Researcher: The target is a bacterial HicB-like antitoxin domain protein, with this sequence: MKYEMIIYWSEDDQAFIVEVPDLPGCISDGATYEEAVRNAQEAMAAWIEVARELGREIPQPTTRLLSA

The starting binder is a nanobody, numbered sequentially rather than by an antibody scheme: EVQLVESGGGVVQPGGSLRLSCAASGFTFSPKVMYWYRQAAGIERELIASIIGYDAKLYVDSVKGRFTISRDNSENTMYLQMNSLRAEDTGLYYCAARTLGGTGGRKGPKYWGQGTLVTVSS

Backbone model:
């Protein structure tokens, strides 16, 4: 999967938060960067499976270009 | 033993509201994905809403804006708030769940409740 992940520390939750902007509502957390990413990957896979069964379009990953 | 038990079904007039509950028990870990399906007479069961993890909530277009899925993780209970009910919403509503995502995960739900009947009648 090629979706962007935004990872940040939340003081309120005392955890790393992972948001997947291209998949609305797809948010996960973890005690470490590695755990948070793993949980996000599972959540993304499930999001896509559910969207397909509902007959919804699967959002395309945002393409980013490095600028000089 | 893993169980999903739906409640809250009943008879309601068009335009009315119902709140369905799904109590989950017997899981070693909370299910990662929970679902609401419905089945009208003579039609195959259809997925209408799902909650994934904490915040991802997905709906079929026909219920979007009228139905709201939610989950209370402390009680391991999922809800479906149904507003502006229509005759075509009549059917048997099933709660379903999928635990940890093992291989072969394209099959969707692993556990099913018994269903709760919703009748929207004039």
């Amino acid at each position: 999967m090629k979706y962007e992940m935004i990872i940040y520390w939340s003081e309120d939750d005392q955890a790393f938060i992972v948001e997947v902007p291209d998949l609305p509502g797809c948010i996960s957390d973890g005690a470490t960067y590695e755990e948070a990413v793993r949980n996000a990957q599972e959540a993304m896979a499930a999001w896509i499976e559910v969207a397909r069964e509902l007959g919804r379009e699967i959002p395309q990953p945002t393409t980013r270009l490095l600028s000089a | 033993e893993v169980q999903l038990v739906e409640s809250g079904g009943g008879v309601v007039q068009p335009g009315g509201s119902l709140r369905l509950s799904c109590a989950a028990s017997g899981f070693t870990f909370s299910p990662k994905v929970m679902y609401w399906y419905r089945q009208a007479a003579g039609i195959e069961r259809e997925l209408i809403a799902s909650i994934i993890g904490y915040d991802a909530k997905l709906y079929v277009d026909s219920v979007k804006g009228r139905f709201t899925i939610s989950r209370d993780n402390s009680e391991n209970t999922m809800y479906l708030q149904m507003n502006s009910l229509r005759a075509e919403d009549t059917g048997l509503y099933y709660c379903a769940a999928r635990t940890l995502g093992g291989t072969g995960g394209r099959k969707g739900p692993k556990y099913w409740g018994q269903g709760t009947l919703v009748t929207v009648s004039s």

Where do they meet?

Modeller: Mainly along a target helix. The binder's CDR2 covers target A46, W47, V50 and A51 and reaches G25 and I27 nearby. Its framework meets target E53 and L54, and CDR3 reaches E49. All structures and outcomes here are computed predictions, untested by experiment.

Researcher: With the start as the current lead, is predicted binding tighter or looser after A56P/R106G?

Modeller: Much looser, and the candidate has no reliable placement. In CDR2, A56 forms a backbone hydrogen bond with target G25, while R106 in CDR3 has no lasting partner. Proline lacks an amide hydrogen and restricts the backbone, so it may disrupt that pairing, though neither replacement is isolated.

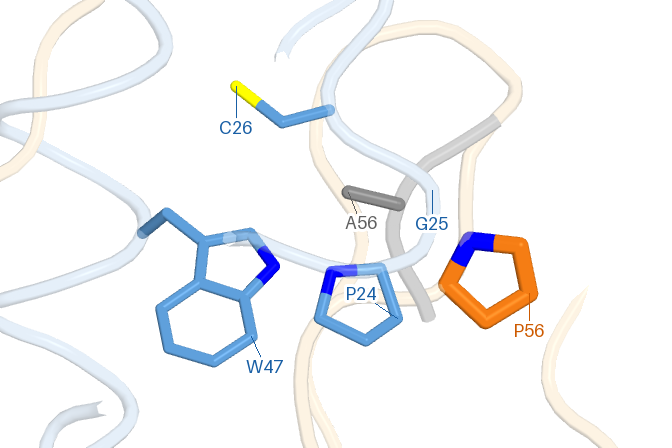
A56P overlaid on the earlier pose, with the old side chain gray, the new one orange, and target P24, G25, C26 and W47 blue. Dashes in these pictures mark polar contacts in a single prediction; the discussion ignores those that don't recur across predictions.

Researcher: What is the net effect of S50K/R98E on binding?

Modeller: A large predicted loss, with no dependable bound arrangement. S50 in CDR2 rests against target V50, and R98 in CDR3 forms a salt bridge with target E49. Lysine may crowd the valine, while glutamate could repel E49.

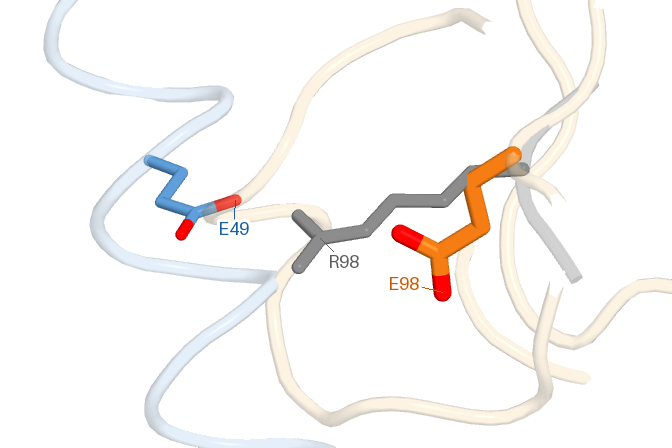
R98E overlaid on the earlier pose, beside target E49.

Researcher: Is L58F better, worse or the same as the current lead?

Modeller: Far worse, by prediction. L58 in CDR2 nestles against target W47, V50 and A51, whereas the candidate cannot be placed with confidence. Phenylalanine is also hydrophobic, so its larger, rigid ring is the likely problem.

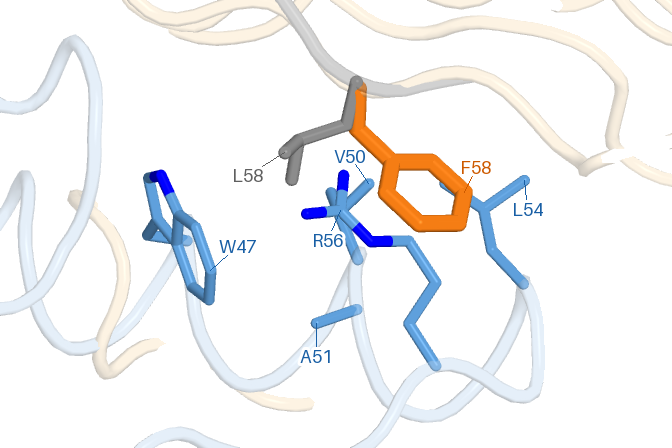
L58F overlaid on the earlier pose, near target W47, V50 and A51.

Researcher: Is binding impaired by Y54R/G101P?

Modeller: No, predicted binding is enhanced, and this becomes the current lead. Y54 in CDR2 grazes target D29, while the arginine has no consistent partner. In CDR3, proline brushes target E42 where glycine made no regular contact. These contacts explain little. Positive charge near an acidic surface or a stiffer loop might help.

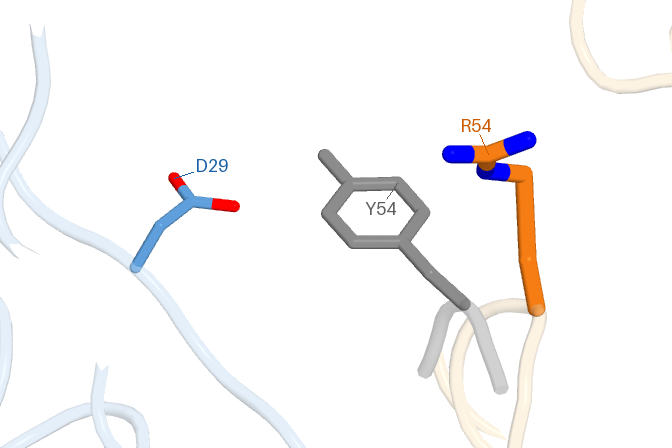
Y54R beside target D29.

Researcher: Does G102T make the binder stickier?

Modeller: Yes, it is predicted to be stickier, and it joins the current lead. Neither residue at this CDR3 position keeps hold of the target, so contacts offer no explanation. Threonine may limit the loop's flexibility.

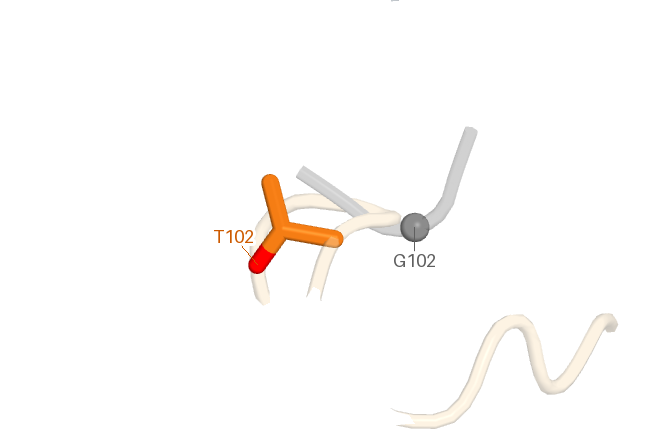
G102T, with no target residue close enough to draw.

Researcher: Tighter or looser after D55F/A56N/L100K?

Modeller: Much looser in the prediction, with no trustworthy placement. In the current lead, D55 lies against target G25 and I27, A56 pairs with the G25 backbone, and L100 in CDR3 leans on target E42. Bulkier CDR2 residues may crowd the target loop, and any attraction between lysine and E42 does not rescue the combination.

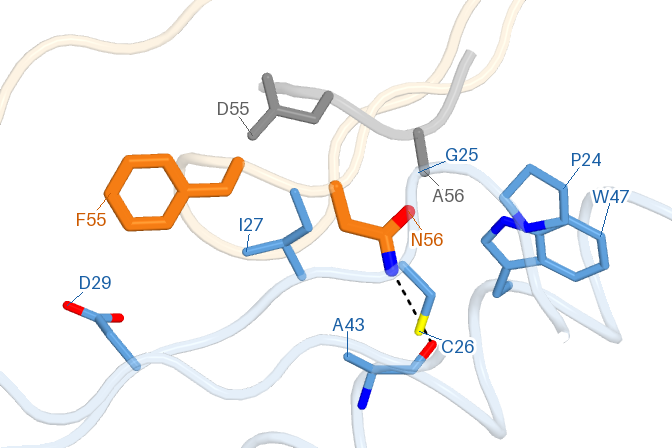
A56N and D55F near target G25, I27 and W47.

Researcher: What is the net effect of D55G?

Modeller: A large loss in predicted binding. Aspartate sits against target G25 and I27, but glycine only skims G25, and binder L58 loses touch with target A51. The aspartate may both fill space and hold CDR2 in shape.

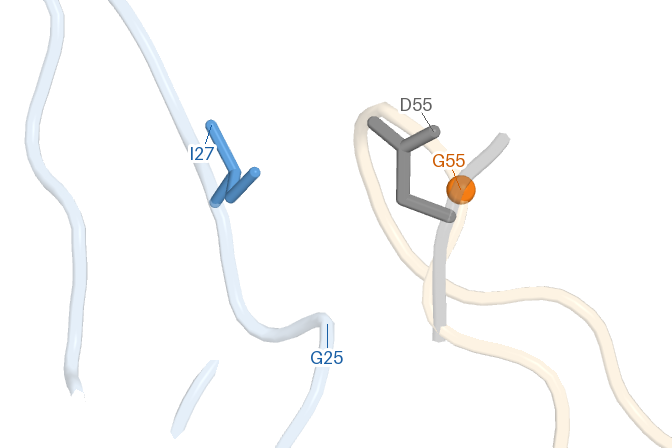
D55G beside target G25 and I27.

Researcher: Is P31R/D55G better, worse or the same as the current lead?

Modeller: Far worse, as modelled. P31 in CDR1 has no stable contact, whereas arginine gains a salt bridge to target D29 and a hydrogen bond to N39. Binder R54 also settles against D29. But G55 only grazes target G25 and I27, and the gains apparently cannot offset a replacement that is costly alone.

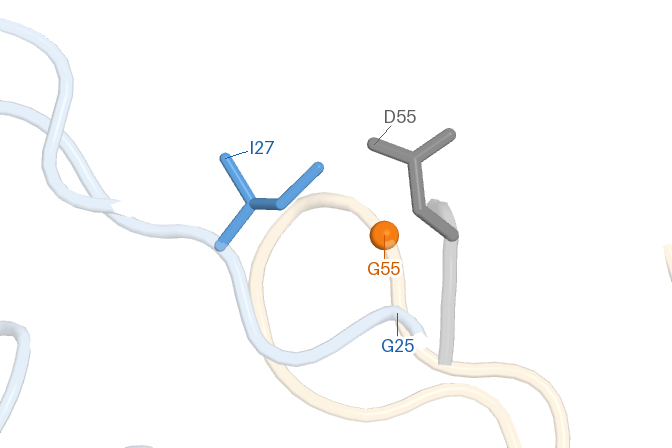
D55G with target G25 and I27.

Researcher: Is binding impaired by R98N?

Modeller: Yes, predicted binding is severely impaired. Short, neutral asparagine loses the salt bridge to target E49. Binder K107 also leaves E49, and D55 and A56 lose their close fit against target G25. Binder T103 gains hydrogen bonds to E49 and T102 meets target A45, but these seem a poor substitute for the charge pair.

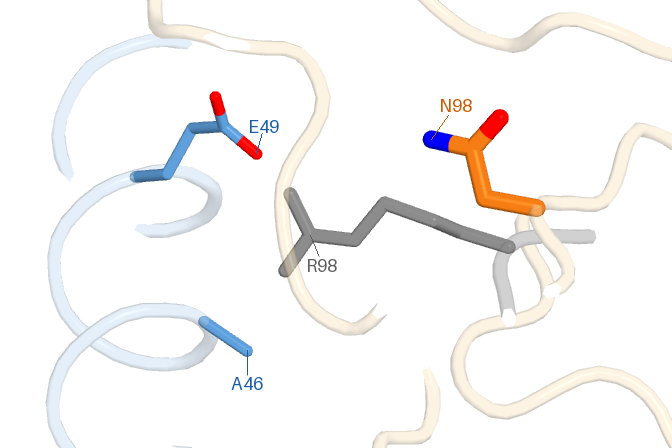
R98N near target A46 and E49.

Researcher: Does S50I make the binder stickier?

Modeller: No, it is predicted to be far less sticky, with its position on the target uncertain. Serine already touches target V50. Isoleucine would suit a valine chemically, so the result suggests there is too little room.

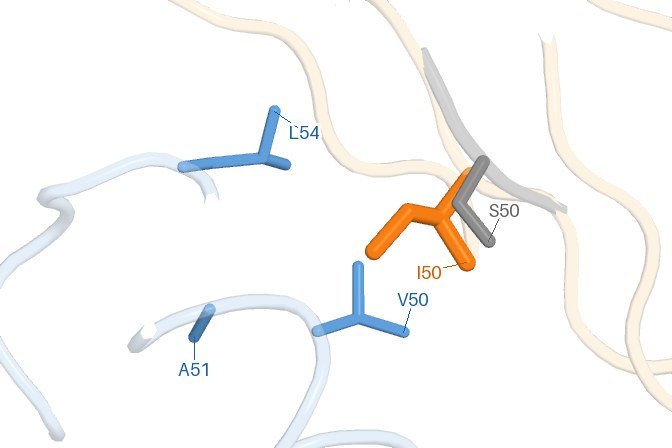
S50I overlaid on the earlier pose, near target V50, A51 and L54.

Researcher: Tighter or looser after I52L/K57L/L58K?

Modeller: Much looser, by prediction, and no convincing complex emerges. In CDR2, I52 covers target A43, A46, W47 and V50, L58 covers W47, V50 and A51, and K57 has no regular partner. Burying lysine's charge at 58 is a plausible cause, though the other replacements may contribute.

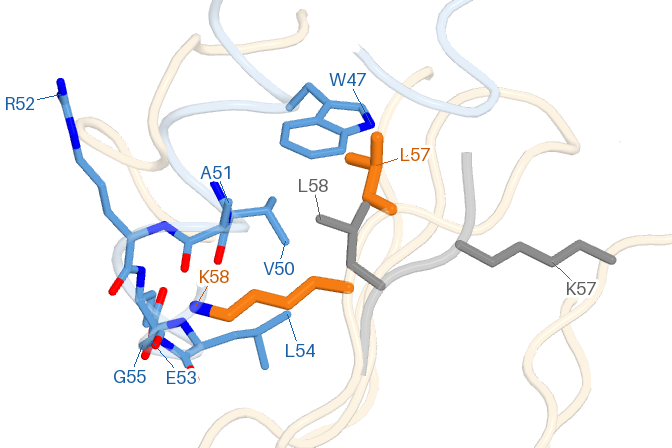
L58K and K57L overlaid on the earlier pose, near target W47, V50, A51 and L54.

Researcher: What is the net effect of Y59I?

Modeller: A net loss in predicted binding. Both residues at this CDR2 position only brush target L54 and R56. Binder V60 gains contact with L54, while framework Y37 stops resting against target E53. The cost may therefore come indirectly, through a shift in how the binder sits.

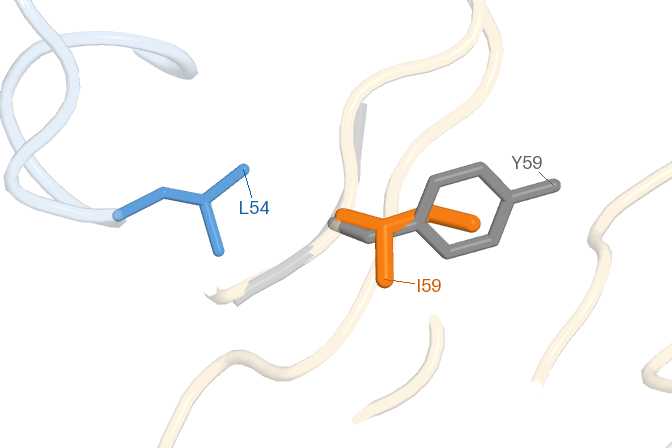
Y59I beside target L54.

Researcher: Is S50D/L58F better, worse or the same as the current lead?

Modeller: It is predicted to be far worse, and cannot be reliably positioned. Binder S50 and L58 both meet the nonpolar patch around target V50. Aspartate would probably be costly to bury there, but L58F is damaging alone, so the share due to S50D is unknown.

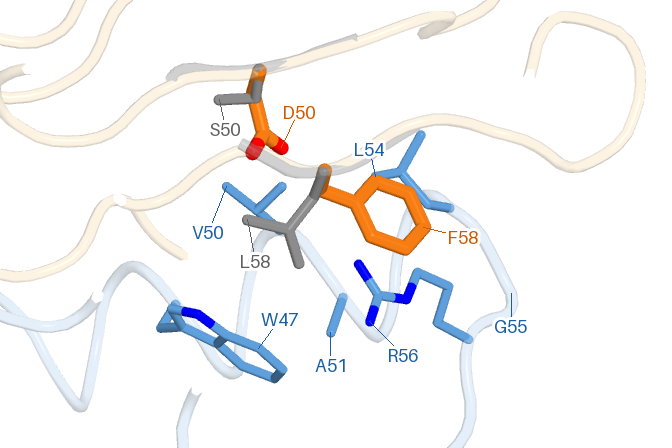
L58F and S50D overlaid on the earlier pose, near target W47, V50, A51 and L54.

Researcher: Is binding impaired by K32F/Y35K/I52L?

Modeller: Yes, heavily, in the prediction. In CDR1, marginal contacts give way to F32 against target E42 and A43 and a salt bridge from K35 to target E53. Binder R54, Y59 and V60 gain contacts too. However, L52 keeps target W47 and V50 but loses A43 and A46, the backbone bond from A56 to target G25 disappears, and binder D55 and K107 lose contacts. Peripheral gains seem unable to repay a disturbed centre.

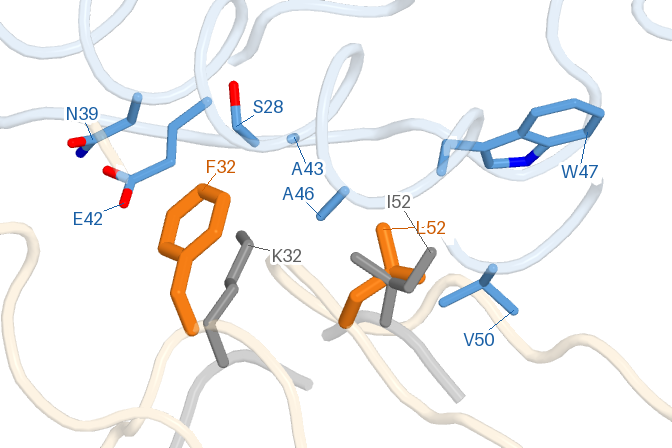
I52L and K32F near target E42, A43, A46, W47 and V50.

Researcher: Does P31R/M34E/P101A make the binder stickier?

Modeller: Yes, stickier as modelled, and it becomes the current lead. R31 forms a salt bridge with target D29 where proline had no partner. Position 34 in CDR1 has no lasting contact either way, and A101 touches target E42 more lightly than proline did. Binder R54 gains target I27 and L100 gains A43, while D55 slips from G25. The salt bridge is an appealing explanation, but no replacement can take sole credit.

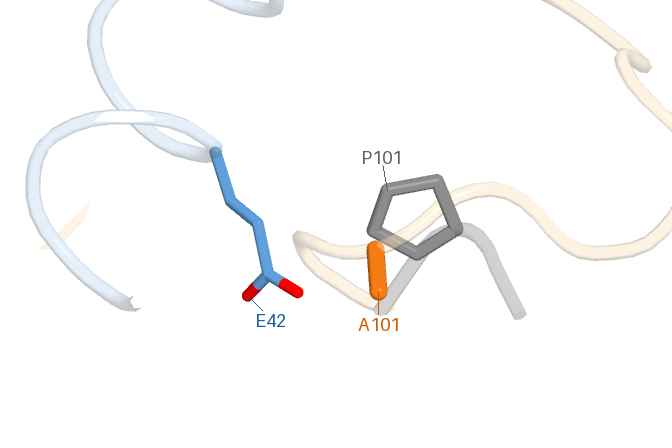
P101A beside target E42.

Researcher: Tighter or looser after R31Y/A101H?

Modeller: Looser, by prediction. Tyrosine lies against target D29 and hydrogen bonds to it, but gives up the salt bridge. Histidine turns a light touch on target E42 into close contact and a hydrogen bond. Charge pairing may matter more here, though the two effects are not separated.

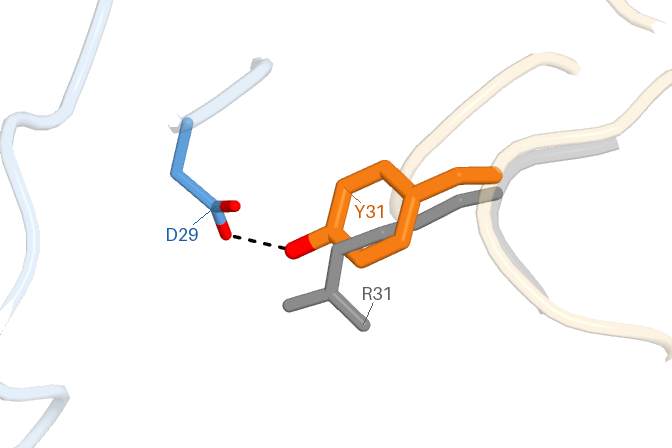
R31Y beside target D29.

Researcher: What is the net effect of V33I/S50Y/L58N?

Modeller: A large predicted loss, with no credible bound position. V33 in CDR1 only skims target A46 and V50, while S50 and L58 sit against the patch around V50. Tyrosine probably crowds that patch, and asparagine gives it a polar partner in place of leucine.

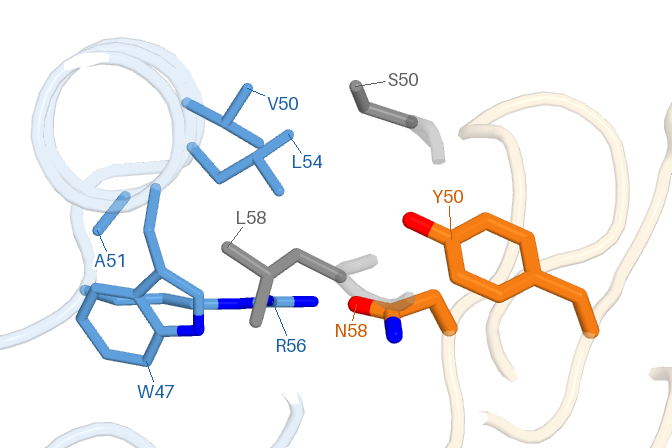
L58N and S50Y overlaid on the earlier pose, near target W47, V50, A51 and L54.

Researcher: Which design is best overall?

Modeller: The one carrying P31R/M34E/Y54R/G101A/G102T relative to the start. It is predicted to bind far better than the start, with a confidently modelled interface. Its sequence is: EVQLVESGGGVVQPGGSLRLSCAASGFTFSRKVEYWYRQAAGIERELIASIIGRDAKLYVDSVKGRFTISRDNSENTMYLQMNSLRAEDTGLYYCAARTLATTGGRKGPKYWGQGTLVTVSS

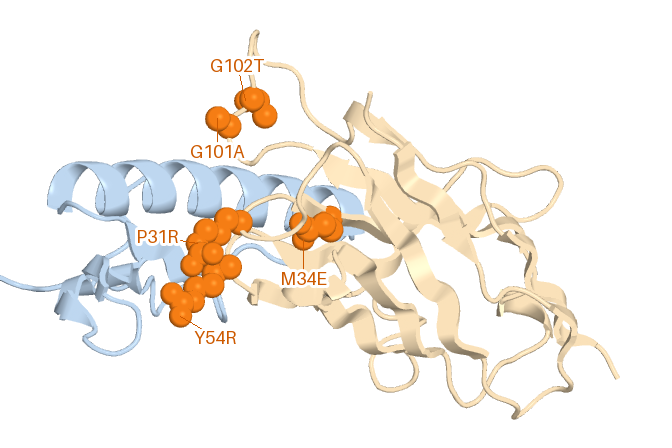
The whole final complex, with the target pale blue, the binder pale orange and side chains that differ from the start as orange spheres.

Researcher: What does this target want from a binder?

Modeller: The predictions favor a closely fitted CDR2 on the nonpolar helix face around target W47 and V50: a small serine at binder 50, isoleucine at 52 and leucine at 58. They also favor keeping D55 and the backbone bond from A56 to target G25. Framework Y37 and L47 cover target E53 and L54, though no candidate varies them.

Around that centre, they favor positive side chains facing the target's acids. In the best design, R98 pairs with target E49, R31 with D29, and R54 with D13 and D29. Threonine is preferred to glycine at binder 102, even without a direct contact.

They argue against bulk or charge at binder 50, aromatic or polar residues at 58, glycine at 55 and removing the charge at 98. Extra contacts at the edge are not expected to make up for disturbing the central fit.